The site on this bacterial DUF2249 domain-containing protein posed a problem of mixed chemistry. Nonpolar side chains lay among acidic and amide groups, so an antibody Fv had to cover greasy surface without stranding polar groups that give up water on burial.

Target sequence: MPNQELDLRAIPHGQRHGLVFAAFDELKLNESFVLVNDHDPNPLRMQMDFMRHGQLGWEYLERGPEAFRVKISRVAEARGKDGK

Starting Fv: VH: EVQLVESGGGLVQPGGSLRLSCAASGFTVSSKWMHWVRQAPGKGLEWVASILSRYDLTYYADSVKGRFTISADTSKNTAYLQMNSLRAEDTAVYYCARSERIIPSDAYLGYWGQGTLVTVSS VL: DIQMTQSPSSLSASVGDRVTITCRASQSISSYVAWYQQKPGKAPKLLIYSTSKLQSGVPSRFSGSRSGTDFTLTISSLQPEDFATYYCQQGGNYPSEFITFGQGTKVEIK

Predicted structure:
């Protein structure tokens, strides 16, 4: 099956990061989706690296100029709210 | 067992308001996309609004934008649809439904309520 | 904007017939499609998700497939309980088309 896409280009800028975090949080170990964006999502990557310590895999599949495509993966188990 | 139960439908005049409720059990309402889907008598299904309240995300069909507000109250495990400035074309059975996936490109509605009828008529 | 056009809008068939319903997206989509069955006075029931995956408890005579912008629901051998209206659905076209349904196909007994 092809990787599922999360295309942000029609999403208001203020709602994009929340949706990406929601999609990431449902991933099981080694699952992934492809993020599609109209500009380089590097600021999002930095926020995710901070907020989801060591859990994030990030691989550019396309680097513009028209679209950026990034394979986002879960590479480590989510830590629970209480240290799980 | 997951269950969704709608309530709050009824007869209302044009320009009036109603609030629909969708009481959820078997899961936490904030953790999943919750949707309202309506069906006018003898017609097909029409998406109305969606919420993923844990992440403060809401979306609306163009036909209801500015008039309807979707919300959720985690303490009551209930989603709501506040409908203002009602019109005759809003007459429909309103269903509450839950998506099984967060990622919207693979959204599918595994659980539905029984529906609640809203009639907008003089 | 993406429209999902179902064909036919209605059909008559006999028990045992192979029934095919097509849902065409108005443009290429990267979304998956779900299929629902609805009987009069009841809420829709999920049959197929992720284009081709069978929901738990749904008989194996139901199947889904895709070719380009055409998505197909097939009932391999129609049973008496299959007379209903069927809807396709796709998502992911925010903000105004978060979920889009086809207009429905009514399957009636001949």
């Amino acid at each position: 099956m092809p990787n599922q896409e999360l295309d942000l280009r029609a999403i208001p800028h203020g709602q994009r990061h929340g949706l990406v975090f929601a999609a990431f949080d449902e991933l099981k170990l080694n699952e992934s989706f492809v993020l599609v964006n109209d500009h380089d999502p590097n600021p999002l990557r930095m926020q995710m690296d901070f907020m989801r310590h060591g859990q994030l895999g990030w691989e550019y599949l396309e680097r513009g100029p028209e679209a950026f495509r990034v394979k986002i993966s879960r590479v480590a188990e989510a830590r629970g709210k209480d240290g799980k | 067992e997951v269950q969704l139960v709608e309530s709050g439908g009824g007869l209302v005049q044009p320009g009036g308001s109603l609030r629909l409720s969708c009481a959820a059990s078997g899961f936490t309402v904030s953790s999943k996309w919750m949707h309202w889907v309506r069906q006018a008598p003898g017609k097909g299904l029409e998406w109305v609004a969606s919420i993923l309240s844990r992440y403060d995300l809401t979306y609306y069909a163009d036909s209801v934008k500015g008039r309807f507000t979707i919300s959720a109250d985690t303490s009551k495990n209930t989603a709501y649809l506040q409908m203002n400035s009602l019109r005759a074309e809003d007459t429909a059975v309103y269903y509450c439904a839950r998506s099984e996936r967060i990622i919207p490109s693979d959204a599918y509605l595994g659980y539905w309520g029984q529906g609640t009828l809203v009639t907008v008529s003089s | 904007d993406i429209q999902m056009t179902q064909s036919p809008s209605s059909l008559s068939a006999s028990v045992g017939d192979r029934v095919t319903i097509t849902c065409r997206a108005s443009q290429s989509i990267s979304s998956y499609v779900a299929w629902y069955q609805q009987k009069p006075g009841k809420a829709p029931k999920l049959l197929i998700y992720s284009t081709s995956k069978l929901q738990s408890g749904v008989p194996s005579r139901f199947s889904g497939s895709r070719s380009g912008t055409d998505f197909t629901l097939t009932i391999s051998s129609l049973q008496p309980e299959d007379f209903a209206t069927y809807y396709c659905q796709q998502g992911g076209n925010y903000p105004s088309e978060f979920i889009t349904f086809g207009q429905g196909t009514k399957v009636e007994i001949k």

All structures and effects on binding described here came from a prediction model, not from laboratory tests. Numbering is sequential along each chain. Binder residues are marked VH or VL, and unmarked residues belong to the target.

In the starting design, the first current lead, VH CDR-H2 lay against the helix running from Q15 to E26. CDR-H3 reached from that helix to Q4 and F33, while VL touched the N-terminus and the loop around A10.

## Trial 1

With VH L57P, VH I102V, VL S50N and VL P95G all made, binding was likely to be poorer. VH P57 still covered Q15 and L19, and VH V102 kept its contacts with A22 and E26. However, VL G95 only grazed A10, where proline had packed, and VH I103 left Q4. Smaller side chains may have loosened the fit.

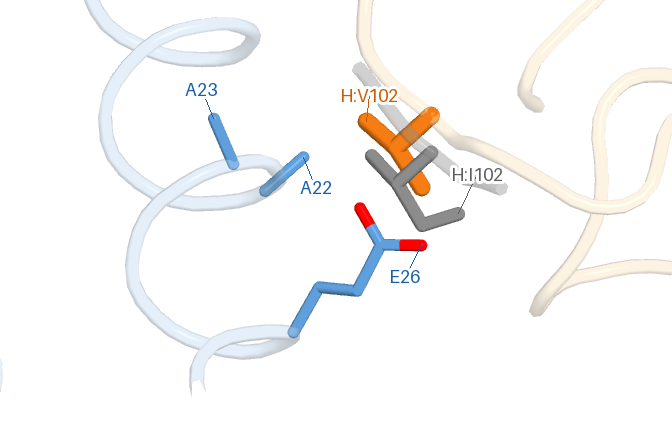
VH I102V near target A22, A23 and E26, with the old side chain gray, the new one orange and target residues blue. Each close-up shows one of several predicted models, with close polar atoms joined by dashes; the text goes by what most predictions agree on, which may be fewer bonds.

## Trial 2

With VH T58L and VL S30R in place, the binder appeared to match the current lead. VH position 58 stayed at the fringe of Q15, while VL R30 formed a new salt bridge with E5. Exposed ion pairs often gain little over hydration, which may explain the tie. Neither swap was kept.

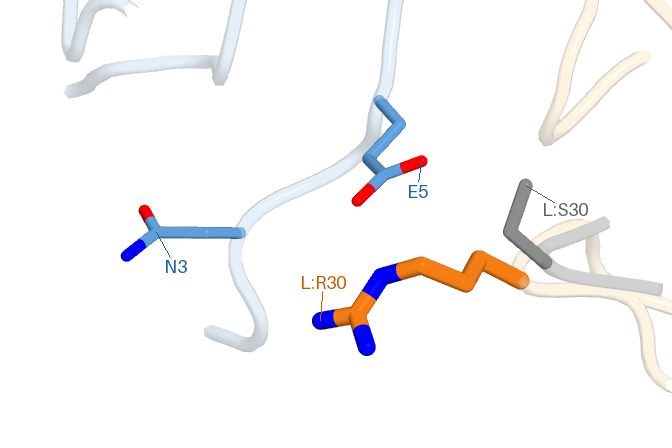
VL S30R with target N3 and E5.

## Trial 3

The model suggested that VH I102F and VL S50R left affinity lower than before. VH F102 retained isoleucine's contacts with A22 and E26, and VL R50 merely brushed M1. Nearby, hydrogen bonds from VH I103 to E26 and VH D106 to Q4 disappeared, perhaps because the bulkier ring nudged CDR-H3.

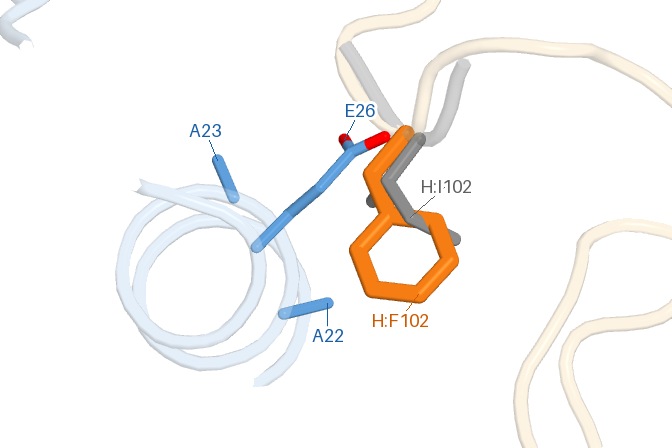
VH I102F with target A22, A23 and E26.

## Trial 4

When VH S105N and VL P95L were made, expected binding was poorer. VH N105 packed against Q4 and hydrogen-bonded to the E5 backbone, both of which serine had hardly reached. VL L95, though, gave up proline's contact with A10. Losing that rigid ring in CDR-L3 may have outweighed the polar gain.

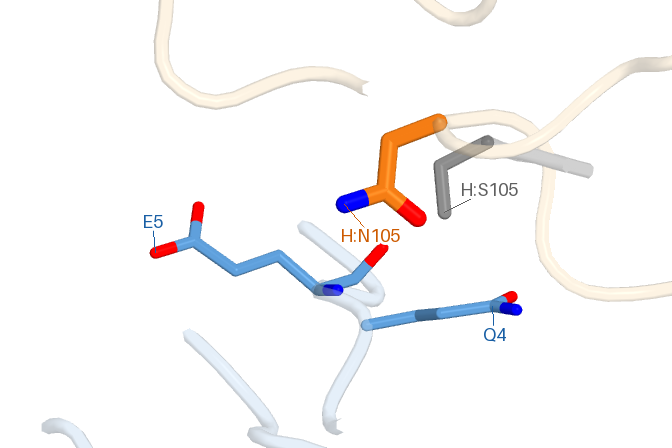
VH S105N with target Q4 and E5.

## Trial 5

Carrying VH W33F and VL Y94L, the binder appeared level with the current lead in the model. VL L94 kept I11 but released L19, which VH F33 now covered. CDR-H3 gained packing on A23 and L6 but lost a backbone hydrogen bond to E26. These changes may have cancelled out, and the starting design stayed.

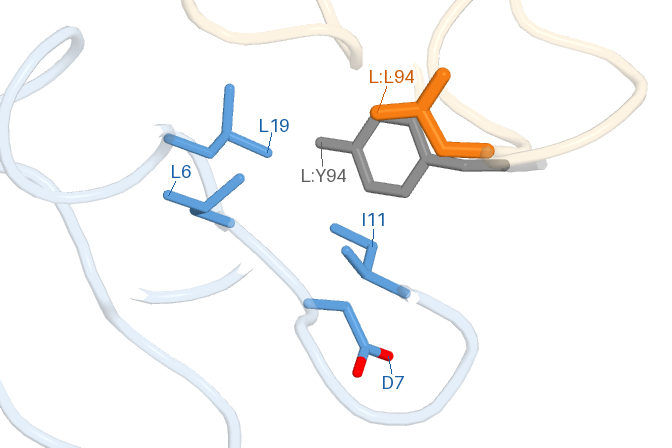
VL Y94L with target L6, D7, I11 and L19.

## Trial 6

The model suggested that VH S31E with VL I29S, Y94S and I99L left affinity higher than before, and this variant became the current lead. None of the four new side chains held a steady target contact, and VL S94 gave up tyrosine's packing on I11 and L19. Q4 exchanged a hydrogen bond with VH D106 for one with VL Y32. The contacts did not explain the gain.

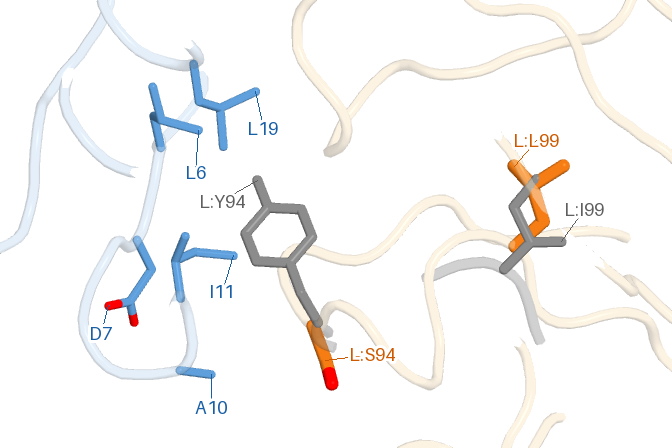
VL Y94S and VL I99L with target L6, D7, A10, I11 and L19.

## Trial 7

With VH Y55F and VL G92D made, binding was likely to be poorer. VH Y55 had packed on G18, F21 and A22 and hydrogen-bonded to D25. Lacking the hydroxyl, phenylalanine lost D25 and F21 and moved toward Q15 and L19, suggesting that the bond had positioned the ring. VL D92 made no stable contact but could have contributed indirectly.

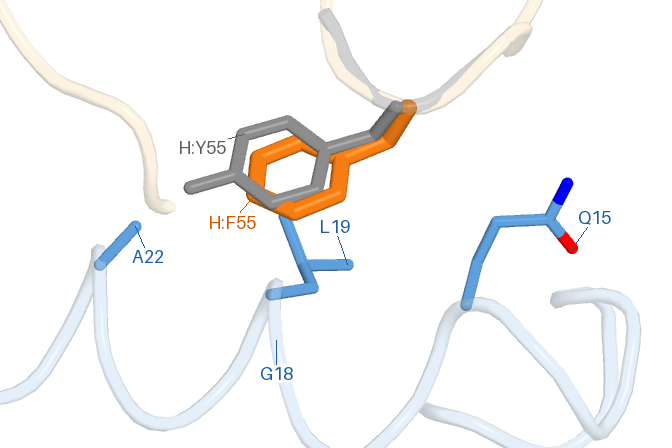
VH Y55F with target Q15, G18, L19 and A22, the old binder laid onto the new pose.

## Trial 8

With VH S105H and VL N93S in place, the binder appeared to outbind the current lead in the model, and replaced it. VH S105 had hydrogen-bonded to Q4 and the E5 backbone, whereas histidine packed on L6 and D7. VL S93 vacated D7, where asparagine had rested. A flat, polar ring plausibly suited a leucine beside an aspartate, though the two swaps were not separated.

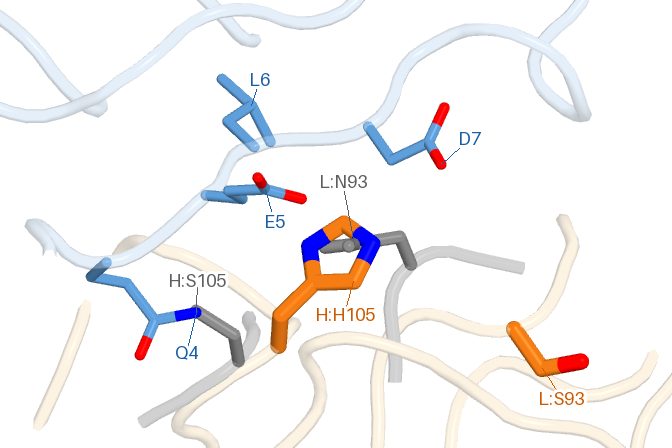
VH S105H and VL N93S with target Q4, E5, L6 and D7.

## Trial 9

The model suggested that VH H105S and VL G92D left affinity far lower than before. Serine regained the bond to the E5 backbone but abandoned L6 and D7. VH P104 also lost L19, and VL P95 lost P12. This fitted a role for the histidine ring, although VL D92, again without a steady contact, might have strained CDR-L3 by replacing a flexible glycine.

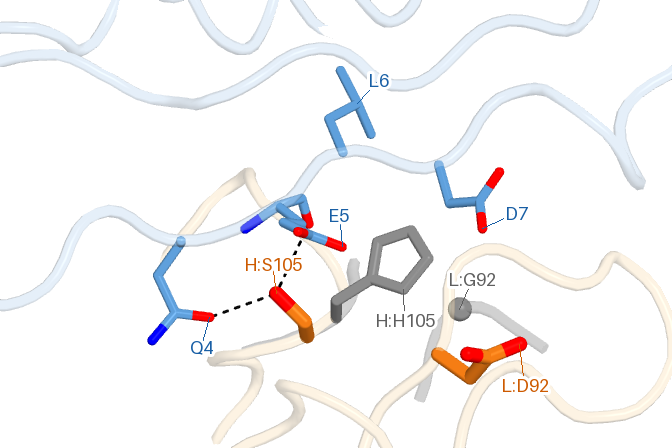
VH H105S and VL G92D with target Q4, E5, L6 and D7.

## Trial 10

When VH Y55R and VH R101E were made, expected binding was far poorer. The model could not place the variant reliably, so its contacts were unknown. The swaps removed the aromatic ring beside F21 and the salt bridge from VH R101 to E26. A glutamate facing E26 would probably be repelled.

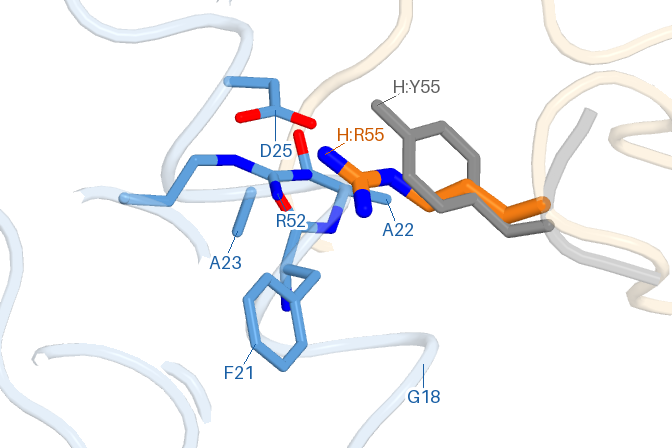
VH Y55R with target G18, F21, A22, A23, D25 and R52, the variant laid onto the earlier design's pose.

## Trial 11

With VH Y55E, VH I103L, VL S30T and VL S94R in place, the binder was predicted to fall far short of the current lead. No trustworthy pose emerged. In the current lead, VH Y55 bonded to D25, VH I103 packed on Q4, A23 and F33, and VL S30 bonded to E5. Placing an acid near D25 was one plausible cause among several.

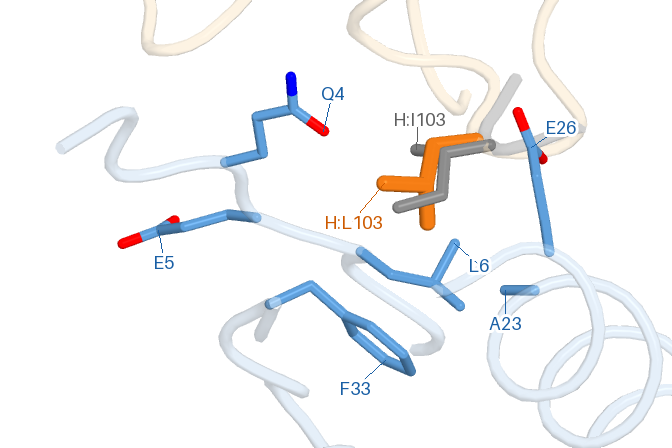
VH I103L with target Q4, E5, L6, A23, E26 and F33.

## Trial 12

The model suggested that VH Y55F, VH R101K, VL S94I and VL P95H left affinity far lower than before. The pose shifted, and VH F55 again lost F21 and D25. VH K101 bonded to Q4 instead of pairing with E26, so positive charge alone did not preserve that bridge. VL I94 reached A10, but VL H95 surrendered proline's packing on I11 and P12.

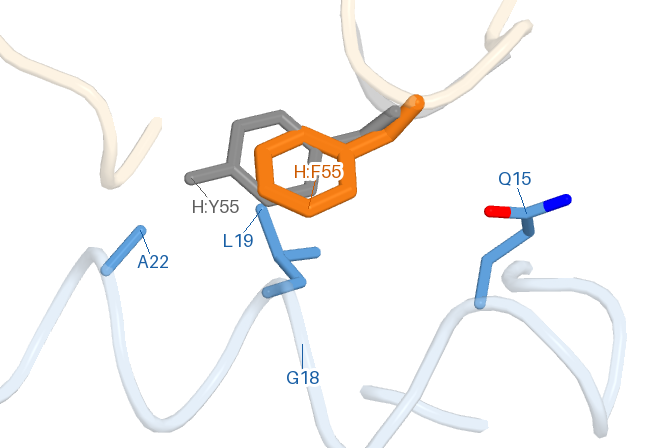
VH Y55F with target Q15, G18, L19 and A22, the old binder laid onto the new pose.

## Trial 13

With VH Y55F and VL S96I made, binding was likely to be far poorer. VL position 96 had no lasting contact before or after. VH F55 once more let go of F21 and D25, and in the shifted pose VH L57 moved from Q15 and L19 to I11. The recurring slip pointed to the tyrosine hydroxyl as an anchor, although Y55F on VH was never tried alone.

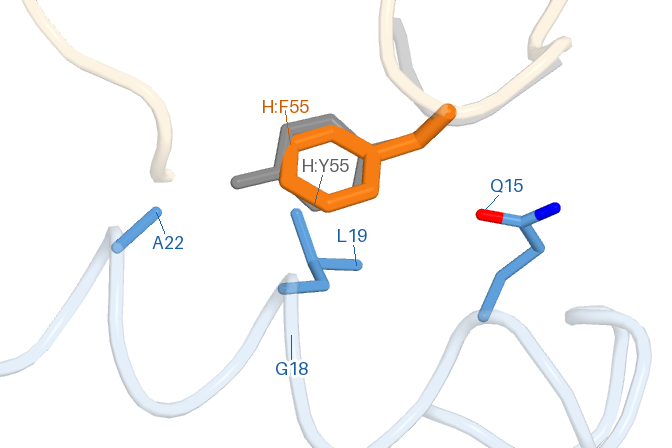
VH Y55F with target Q15, G18, L19 and A22, the old binder laid onto the new pose.

## Trial 14

Carrying VH Y59N, E100G and I102Q with VL S94G, the binder appeared to underperform the current lead badly in the model. VH N59 scarcely reached Q15, and VH Q102 lost isoleucine's packing on A22 and backbone bond to E26. The pose moved and the bridge from VH R101 to E26 broke. Glutamine probably suited the alanine surface poorly, and the two glycines may have loosened their loops.

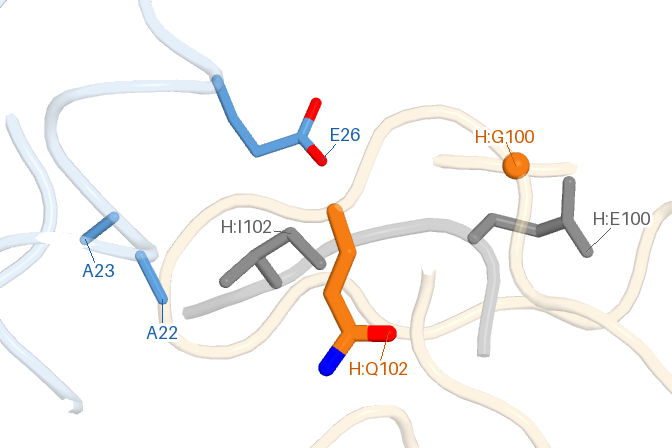
VH I102Q and VH E100G with target A22, A23 and E26.

## Trial 15

The model suggested that VH L57P, Y59R, R101E and D106L left affinity far lower than before. It found no dependable pose. The swaps replaced both VH side chains covering Q15 and again reversed the charge facing E26. Repulsion there would fit trial 10 as well, but both trials included other swaps.

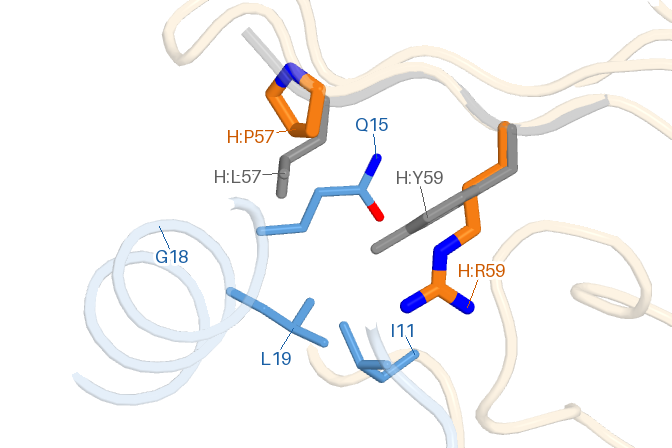
VH L57P and VH Y59R with target I11, Q15, G18 and L19, the variant laid onto the earlier design's pose.

## Trial 16

When VL T51D and VL S96I were made, expected binding was poorer. VL D51 stayed clear of the target, while VL I96 now packed on I11 and P12. Packing was lost between VH P104 and L6, VH H105 and D7, and VL S30 and E5. The added nonpolar contact may have come at the expense of the fit along this strand.

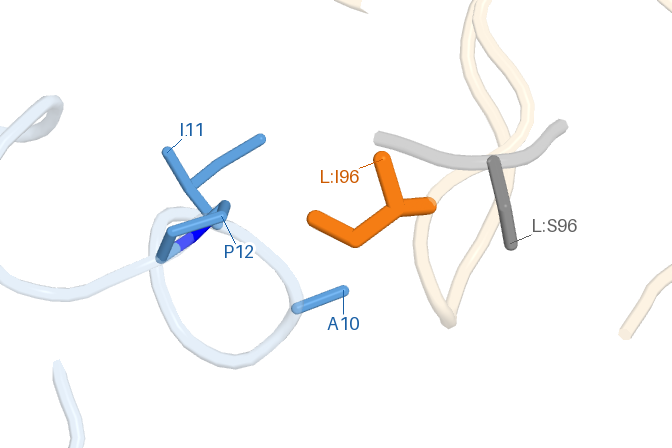
VL S96I with target A10, I11 and P12.

## Trial 17

With VH P104S, VH H105S, VL Y32N and VL S94Y in place, the binder was predicted to trail the current lead by far. The pose changed. VH S104 lost proline's packing on L6 and L19, VH S105 retreated from L6 and D7 to Q4, and VL N32 lost Q4. VL Y94 regained L19, but apparently could not compensate for three rings replaced by small polar groups.

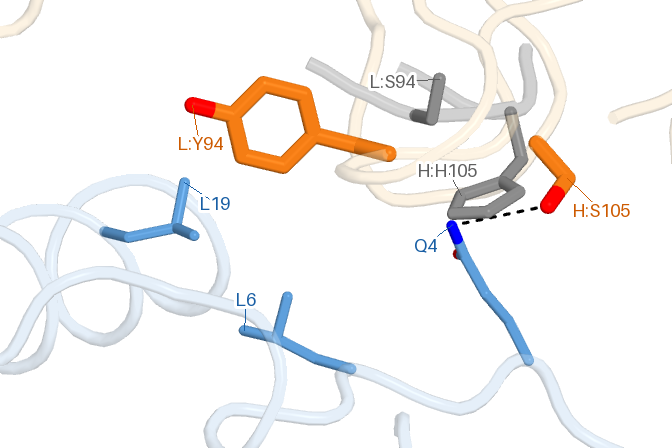
VH H105S and VL S94Y with target Q4, L6 and L19, the old binder laid onto the new pose.

## Trial 18

The model suggested that VH R54K, Y55E and P104V with VL P95D left affinity far lower than before. VH K54 relieved a like-charge approach to R52, but VH E55 created one with D25 and lost tyrosine's packing. VH V104 only skimmed L6 and L19, and VL D95 kept P12 but lost I11. Repulsion and thinner nonpolar cover probably both contributed.

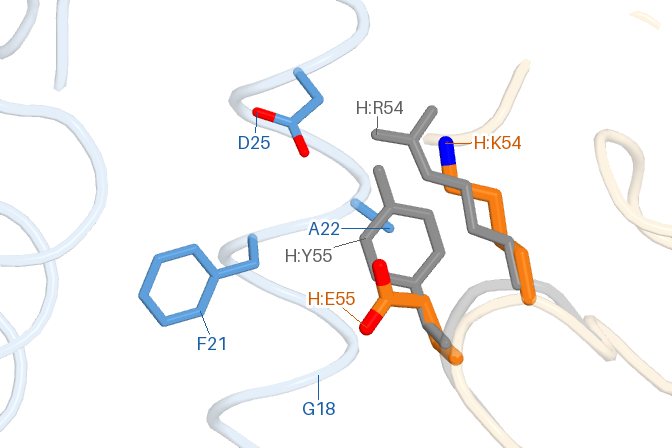
VH Y55E and VH R54K with target G18, F21, A22 and D25.

## Final design and target preferences

The best design was the one from trial 8, carrying VH S31E and S105H with VL I29S, N93S, Y94S and I99L. It was predicted to bind far better than the start, with moderate confidence in the modelled interface.

Final Fv: VH: EVQLVESGGGLVQPGGSLRLSCAASGFTVSEKWMHWVRQAPGKGLEWVASILSRYDLTYYADSVKGRFTISADTSKNTAYLQMNSLRAEDTAVYYCARSERIIPHDAYLGYWGQGTLVTVSS VL: DIQMTQSPSSLSASVGDRVTITCRASQSSSSYVAWYQQKPGKAPKLLIYSTSKLQSGVPSRFSGSRSGTDFTLTISSLQPEDFATYYCQQGGSSPSEFLTFGQGTKVEIK

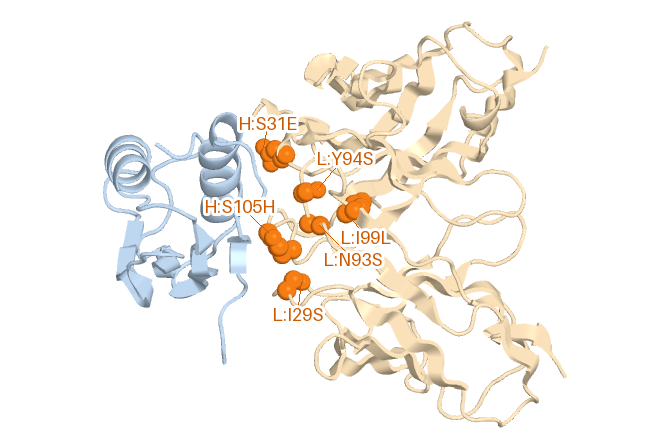
The whole final complex, with the target pale blue, the binder pale orange and side chains that differ from the start as orange spheres.

Because swaps always came in groups, preferences at single positions remained inferences. Along the helix, the predictions favored VH Y55, with its ring on F21 and A22 and its hydroxyl on D25, and VH R101 paired with E26. They also favored nonpolar cover from VH L57 and Y59 around Q15, VH I102 on A22, and VH I103 on A23 and F33.

Toward the N-terminus, they favored compact rings: VH P104 between L6 and L19, VH H105 on L6 and D7, and VL P95 on I11 and P12. Tyrosine at VL 32 covered Q4, while a small serine sufficed at VL 94.

The predictions argued against acids facing D25 or E26, removing the VH Y55 hydroxyl, and replacing those rings. Extra contacts at the rim brought no predicted gain when the central packing or hydrogen bonds slipped.